Student: What is the target, and where does the binder sit?

Tutor: It is a winged helix-turn-helix domain-containing protein from Anaerobutyricum. The modelled site spans several helices and neighbouring loops.

Student: Here is the target: MEDTTKIIETIHGHPYYTNKQLAETFGVSLGTVHRRKVGIEKEQKRYGKYALISCGTNLYAYIDYDKYHKDLEDPVMRKHVPDYDPMQVAEACGYGKRVRMLK

And here is the starting nanobody: QVQLQESGGGLVQSGGSLRLSCAASRNISILATVGWYRQAPGNQRELVASILKFGGTNYVDSVKGRFTISRDIAENTVYLQMNSLNPEDTAVYYCKGVRWRGSIETNYWGKGTQVTVSS

Predicted structure:
């Protein structure tokens, strides 16, 4: 068993979690984690090319995508999703769902 | 449900140290993050430090190098070691835990513990 109490990787201050760690953190199946990662990959302009790497998934990108994934998939709602700000996500680590600003 | 209870606050002279404890009523490993926040009179509650379930710690710039957050899973407790305290650290310190179950987020707050740093 690897020591998962250490950050598996930190790249420029961003923690990276394995699929198993994401599933445990969010209380979801590995299938759900897989679907979120597929979605993050499709949003490379939003999250950058380093959101998914071989050893893990950028936790802040995962949190942001999990929050906005339905709106990002809807062409009408997409333009109302706030820009991704990993510093804001990091500050709100443990962050709840925001009331979306969809006017 | 998780109940969080802070302890370890008190009066200390500038340059001194305190260790705050945040005891959880249930296994703290169900919490995705645990954070310490503080609120001085007339100010907004602000993040001080946080610890992720799998490793990562984060600190605001004003406490980096002086404060250390840690977790003891066996004791169901998260600690904030505060060294080199100064009067600007005077505040009520609150522990916050976050649990996610899919898209459902639940936030747990302690009642707070007073830290007073005299000059």
């Amino acid at each position: 068993m690897e020591d998962t109490t250490k950050i598996i990787e930190t790249i420029h201050g961003h923690p990276y979690y394995t699929n198993k760690q994401l599933a445990e953190t969010f209380g979801v199946s590995l299938g759900t984690v897989h679907r979120r990662k597929v979605g993050i990959e499709k949003e490379q302009k939003r999250y950058g090319k380093y959101a998914l790497i071989s050893c893990g998934t950028n936790l802040y990108a995962y949190i942001d995508y999990d929050k906005y994934h339905k709106d990002l998939e809807d062409p009408v709602m997409r333009k109302h999703v706030p820009d991704y700000d990993p510093m804001q996500v990091a500050e709100a680590c443990g962050y709840g769902k925001r009331v979306r600003m969809l006017k | 449900q998780v109940q969080l209870q802070e302890s370890g606050g008190g009066l200390v002279q500038s340059g001194g140290s305190l260790r705050l404890s945040c005891a959880a009523s249930r296994n703290i490993s169900i919490l995705a993050t645990v954070g310490w926040y503080r609120q001085a009179p007339g100010n907004q509650r602000e993040l001080v430090a946080s610890i992720l379930k799998f490793g990562g710690t984060n600190y605001v710039d004003s406490v980096k190098g002086r404060f250390t957050i840690s977790r003891d899973i066996a004791e169901n407790t998260v600690y904030l070691q505060m060294n080199s305290l100064n009067p600007e650290d005077t505040a009520v310190y609150y522990c916050k835990g976050v649990r996610w179950r899919g898209s459902i987020e639940t936030n747990y707050w302690g009642k707070g513990t007073q830290v007073t740093v005299s000059s």

Tutor: Numbering runs sequentially along each chain, without an antibody scheme. Every structure and binding outcome here is a computed prediction, not a measurement. Each step is compared with the baseline, the best design so far.

Student: The binder's F54, in CDR2, packs against the target's T4, Y17, Q21 and E24, with a backbone hydrogen bond to Y17. Is F54L a keep, a cut, or indifferent?

Tutor: Cut; predicted binding worsens sharply. No reliable pose emerges. Leucine is hydrophobic too, so the flat ring probably matters.

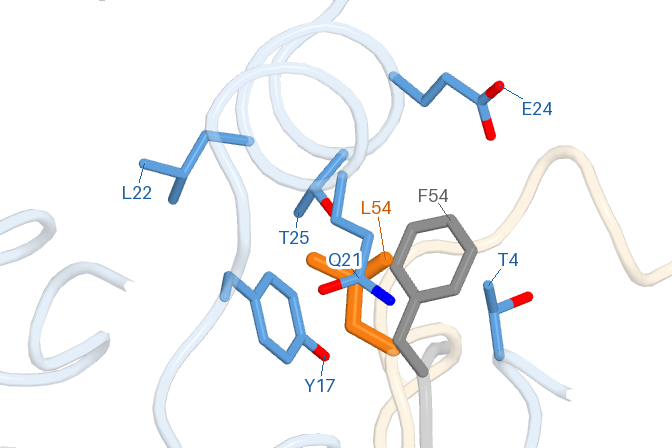
F54L beside target Y17, Q21 and E24, with the old side chain gray, the new one orange and target residues blue. In every panel, a dashed line is a polar contact in that particular model; the text follows the consensus of the predictions, so the two can differ.

Student: Does F54E, replacing that same ring, retain less affinity than the baseline?

Tutor: Yes, it is predicted to retain less, and its placement is uncertain. Glutamate lacks the ring and might also repel the target's E24.

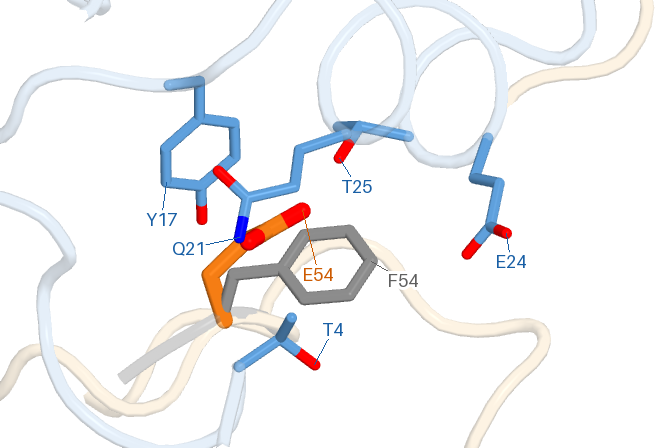
F54E with target Y17, Q21 and E24.

Student: In CDR3, R101 only grazes the target's F26. Which way does R101P shift affinity?

Tutor: Downward; affinity likely drops. The model settles on no clear pose. Proline restricts the backbone and may distort the loop.

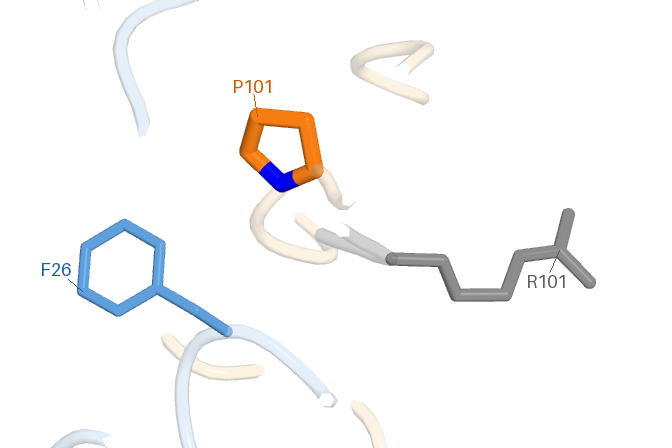
R101P with target F26.

Student: Nearby, S103 has no consistent target contact. Is S103E a good or bad idea?

Tutor: Bad; modelled binding drops. The nanobody docks differently, with E103 bonding backbone to backbone with the target's I8 and resting on T10. A larger, charged residue may suit the original pose poorly.

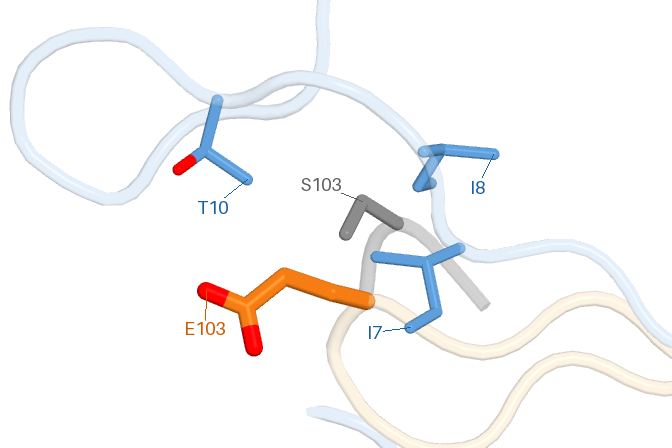
S103E with target I7, I8 and T10.

Student: Back at F54, against the target's Y17, Q21 and E24, does F54Y reduce affinity?

Tutor: No, predicted affinity seems about steady. Tyrosine preserves the backbone bond to Y17, packs on Y17 and Q21, and hydrogen-bonds to E24. The ring appears sufficient, with no net gain from the hydroxyl, so F54 stays.

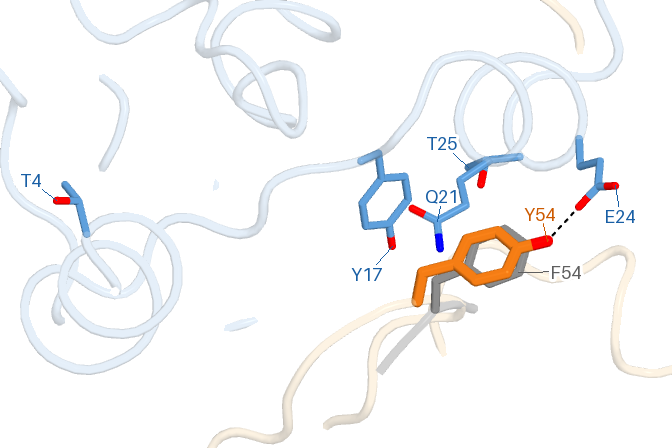
F54Y with target Y17, Q21 and E24.

Student: CDR3's W100 lies against the target's T25, F26 and I63. Is W100T worth pursuing?

Tutor: No, it is expected to bind far worse. It yields no dependable pose; threonine is probably too small and polar to cover this largely hydrophobic patch.

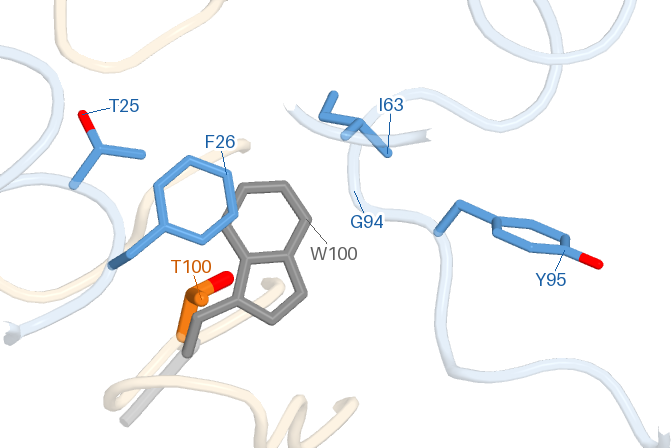
W100T with target T25, F26 and I63.

Student: What is your call on W100I, at the same patch?

Tutor: Cut; predicted binding falls steeply, again without a convincing pose. Hydrophobicity alone seems insufficient when the side chain is short and branched.

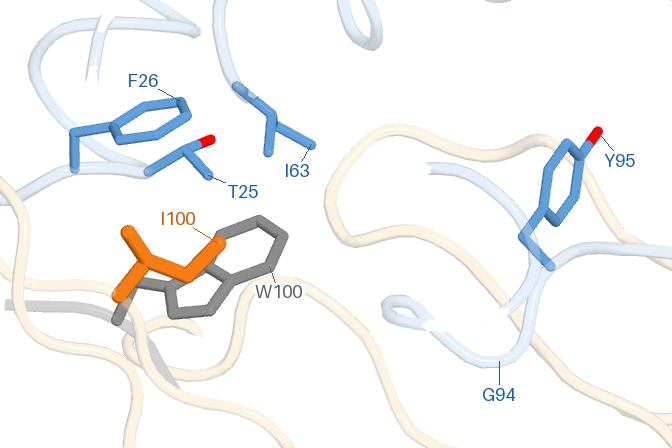
W100I with target T25, F26 and I63.

Student: Does W100F, at that patch too, retain less affinity?

Tutor: No, it is predicted to hold much more, and becomes the baseline. F100 packs on the target's F26, I63 and C93. The binder's S50 gains a hydrogen bond to the backbone of target Y95, and its S103 now touches D66. A smaller aromatic ring may let the surfaces sit closer.

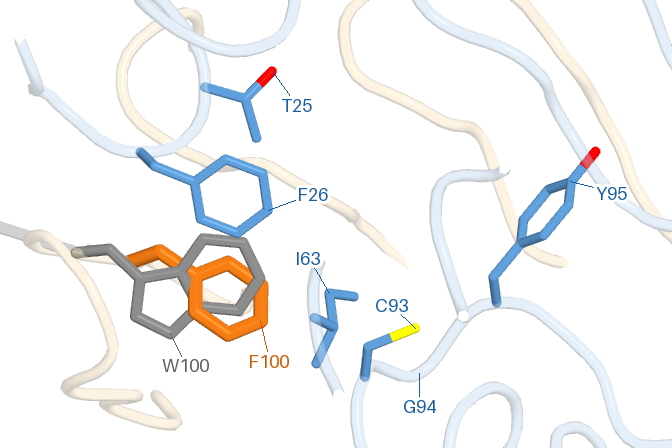
W100F with target F26, I63 and C93.

Student: In this baseline, CDR1's T33 hydrogen-bonds to the backbone of target C93 and contacts G94 and Y95. Which direction for T33V?

Tutor: Upward; affinity likely rises, and V33 is carried forward. It still packs on G94 and Y95 but cannot make the hydrogen bond. The binder's F54 regains its backbone bond to Y17, while its D61 loses a salt bridge to target R98. Valine matches threonine's shape, so this spot may simply prefer nonpolar packing.

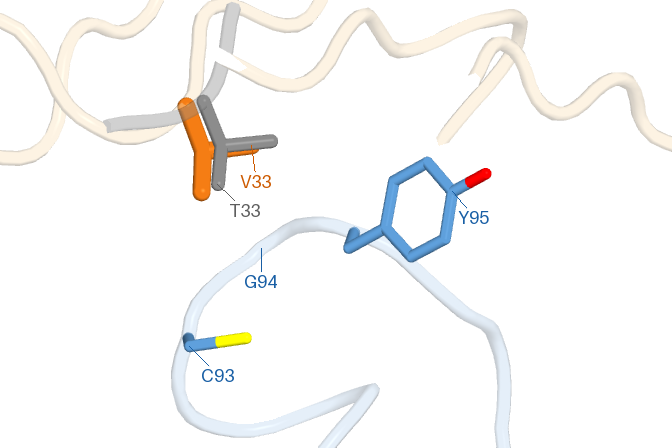
T33V with target C93, G94 and Y95.

Student: CDR3's G102 bonds backbone to backbone with the target's F26. Good or bad idea, G102Y?

Tutor: Bad; computed binding drops a long way. Y102 loses that bond and merely brushes F26, G27 and V28. The binder's V33, S50 and N58 lose contacts with target Y95, and S50 bonds to G94 instead. The close approach probably leaves no room for a bulky side chain.

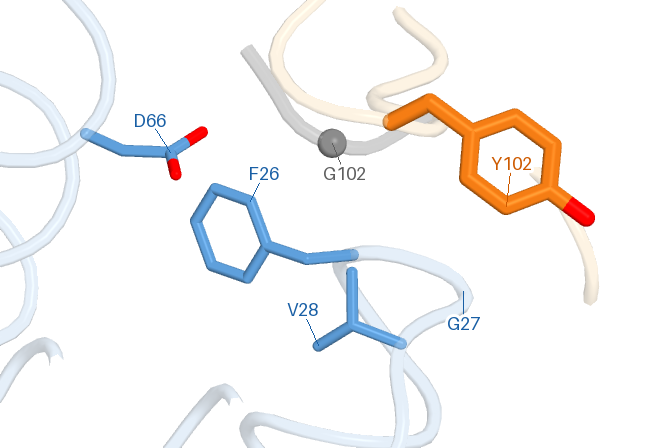
G102Y with target F26, G27 and V28.

Student: S103 now packs on the target's D66 and makes a backbone hydrogen bond to it. Does S103K reduce affinity?

Tutor: Yes, predicted affinity decreases. Both contacts survive, but lysine comes near the target's K70, and the binder's F54 loses its bond to Y17. Charge repulsion may add to a general preference for something small here.

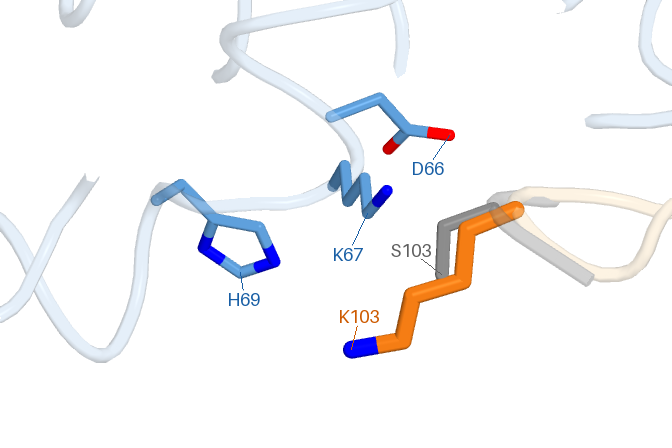
S103K with target D66, K67 and H69.

Student: F54 still rests on the target's Y17, Q21 and E24. Is F54M worth pursuing?

Tutor: No, it binds far worse in the model. The pose changes, putting M54 against I63 and K67. A flexible chain apparently cannot hold the ring's place.

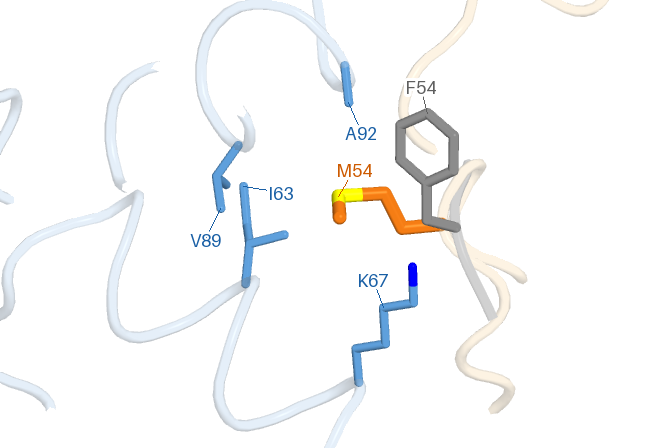
F54M with target I63, K67, V89 and A92.

Student: And F54N, replacing the same ring: keep, cut, or indifferent?

Tutor: Cut; expected binding is much weaker, with no trustworthy pose. A small amide presumably offers too little packing surface.

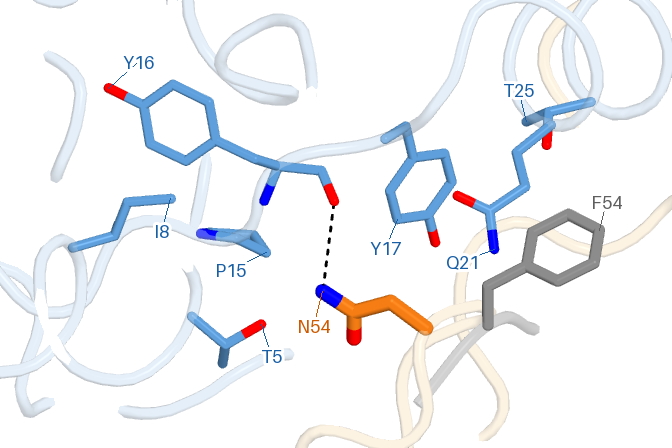
F54N with target P15, Y17, Q21 and T25.

Student: CDR2's T57 makes a backbone hydrogen bond to the target's Y95. Does T57L retain less affinity?

Tutor: Yes, less is predicted. The bond remains, while the binder's F100 loses touch with target C93. The local contacts don't explain the drop.

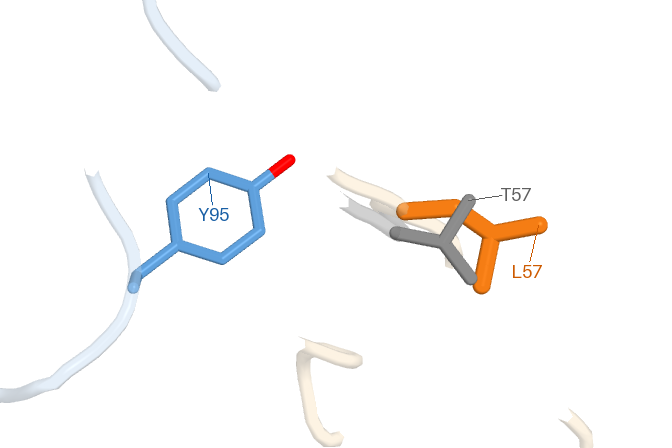
T57L with target Y95.

Student: Returning to S103, against the target's D66, which way does S103Y move affinity?

Tutor: Downward, and likely by a lot. The D66 contacts persist, but the binder's F100 again leaves C93. Three larger residues have fared worse here, suggesting that bulk unsettles CDR3.

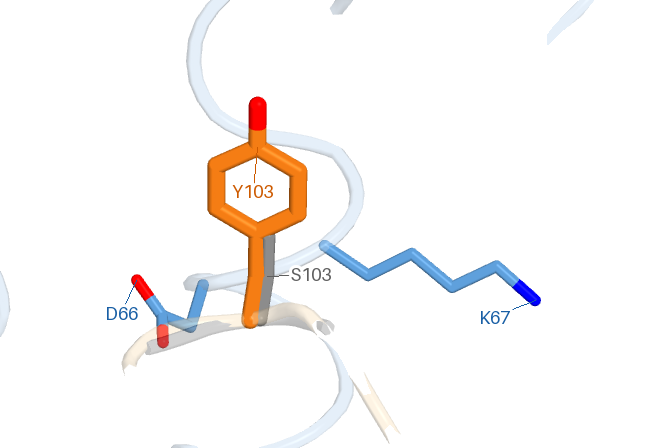
S103Y with target D66 and K67.

Student: CDR2's G56 hardly contacts the target's Y95. Is G56V a good or bad idea?

Tutor: Bad; modelled binding drops heavily. V56 just skims the target's I8 and T10. The binder's S50 gains a bond to G94, but its L52 leaves L59, and F54 and T57 lose their backbone bonds to Y17 and Y95. Glycine probably permits a loop shape that valine resists.

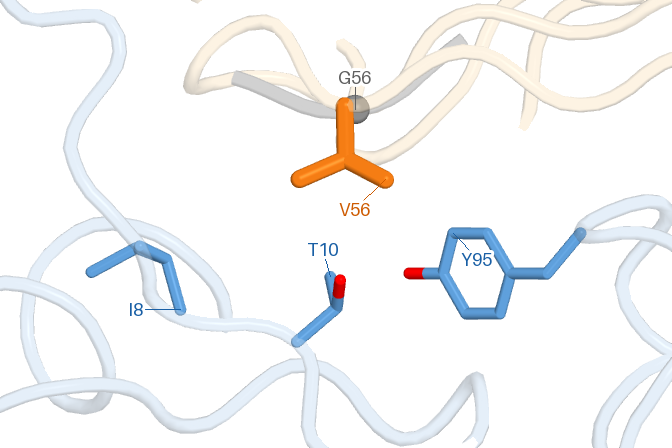
G56V with target I8, T10 and Y95.

Student: CDR3's E105 lightly touches the target's A92 and C93. Does E105Q reduce affinity?

Tutor: No, predicted affinity increases, making this the baseline. Q105 hydrogen-bonds to the backbone of A92. The binder's N58 now packs on target K97, and its V98 on C93. The likely reason is that an amide can donate a hydrogen bond to a carbonyl, which charged glutamate cannot.

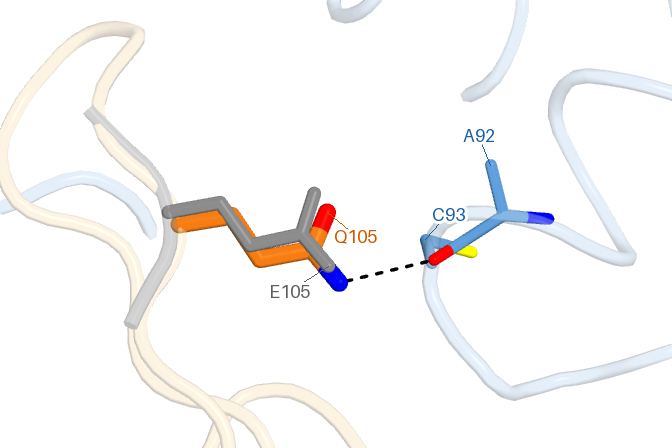
E105Q with target A92 and C93.

Student: CDR2's K53 lies against the target's E24 and T25. Is K53Y worth pursuing?

Tutor: No, it is computed to bind far worse. The nanobody adopts another pose, with Y53 on I63 and A92. Lysine's slim shape and positive charge may suit the surface beside acidic E24.

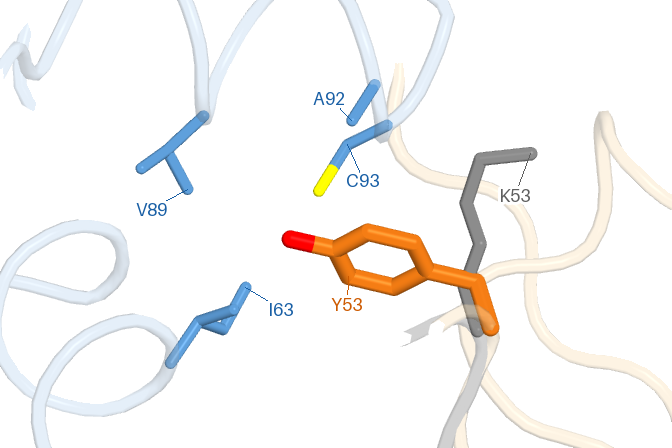
K53Y with target I63, V89, A92 and C93.

Student: Which design is best overall?

Tutor: T33V/W100F/E105Q, predicted to bind far better than the start, with a confidently modelled interface: QVQLQESGGGLVQSGGSLRLSCAASRNISILAVVGWYRQAPGNQRELVASILKFGGTNYVDSVKGRFTISRDIAENTVYLQMNSLNPEDTAVYYCKGVRFRGSIQTNYWGKGTQVTVSS

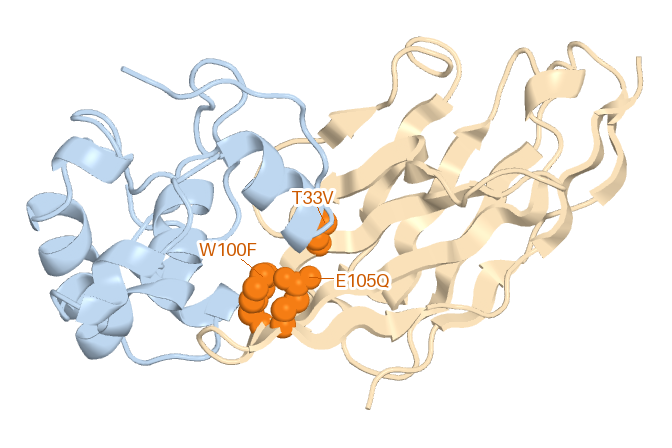
The whole final complex, with the target pale blue, the binder pale orange and the substituted side chains as orange spheres.

Student: So what does this target want from a binder?

Tutor: The predictions favor two aromatic anchors: phenylalanine or tyrosine at binder position 54, against target Y17, Q21 and E24, and phenylalanine at 100, against F26 and C93. The target's stretch from A92 to K97 takes nonpolar packing from V33 and hydrogen bonds from S50, T57, N58 and a neutral Q105, largely through its backbone. They also favor lysine at binder position 53, glycine at 56 and 102, and a small serine at 103. They argue against non-aromatic residues at either anchor, proline at 101, leucine at 57, and added bulk where the loops turn or press close to the target.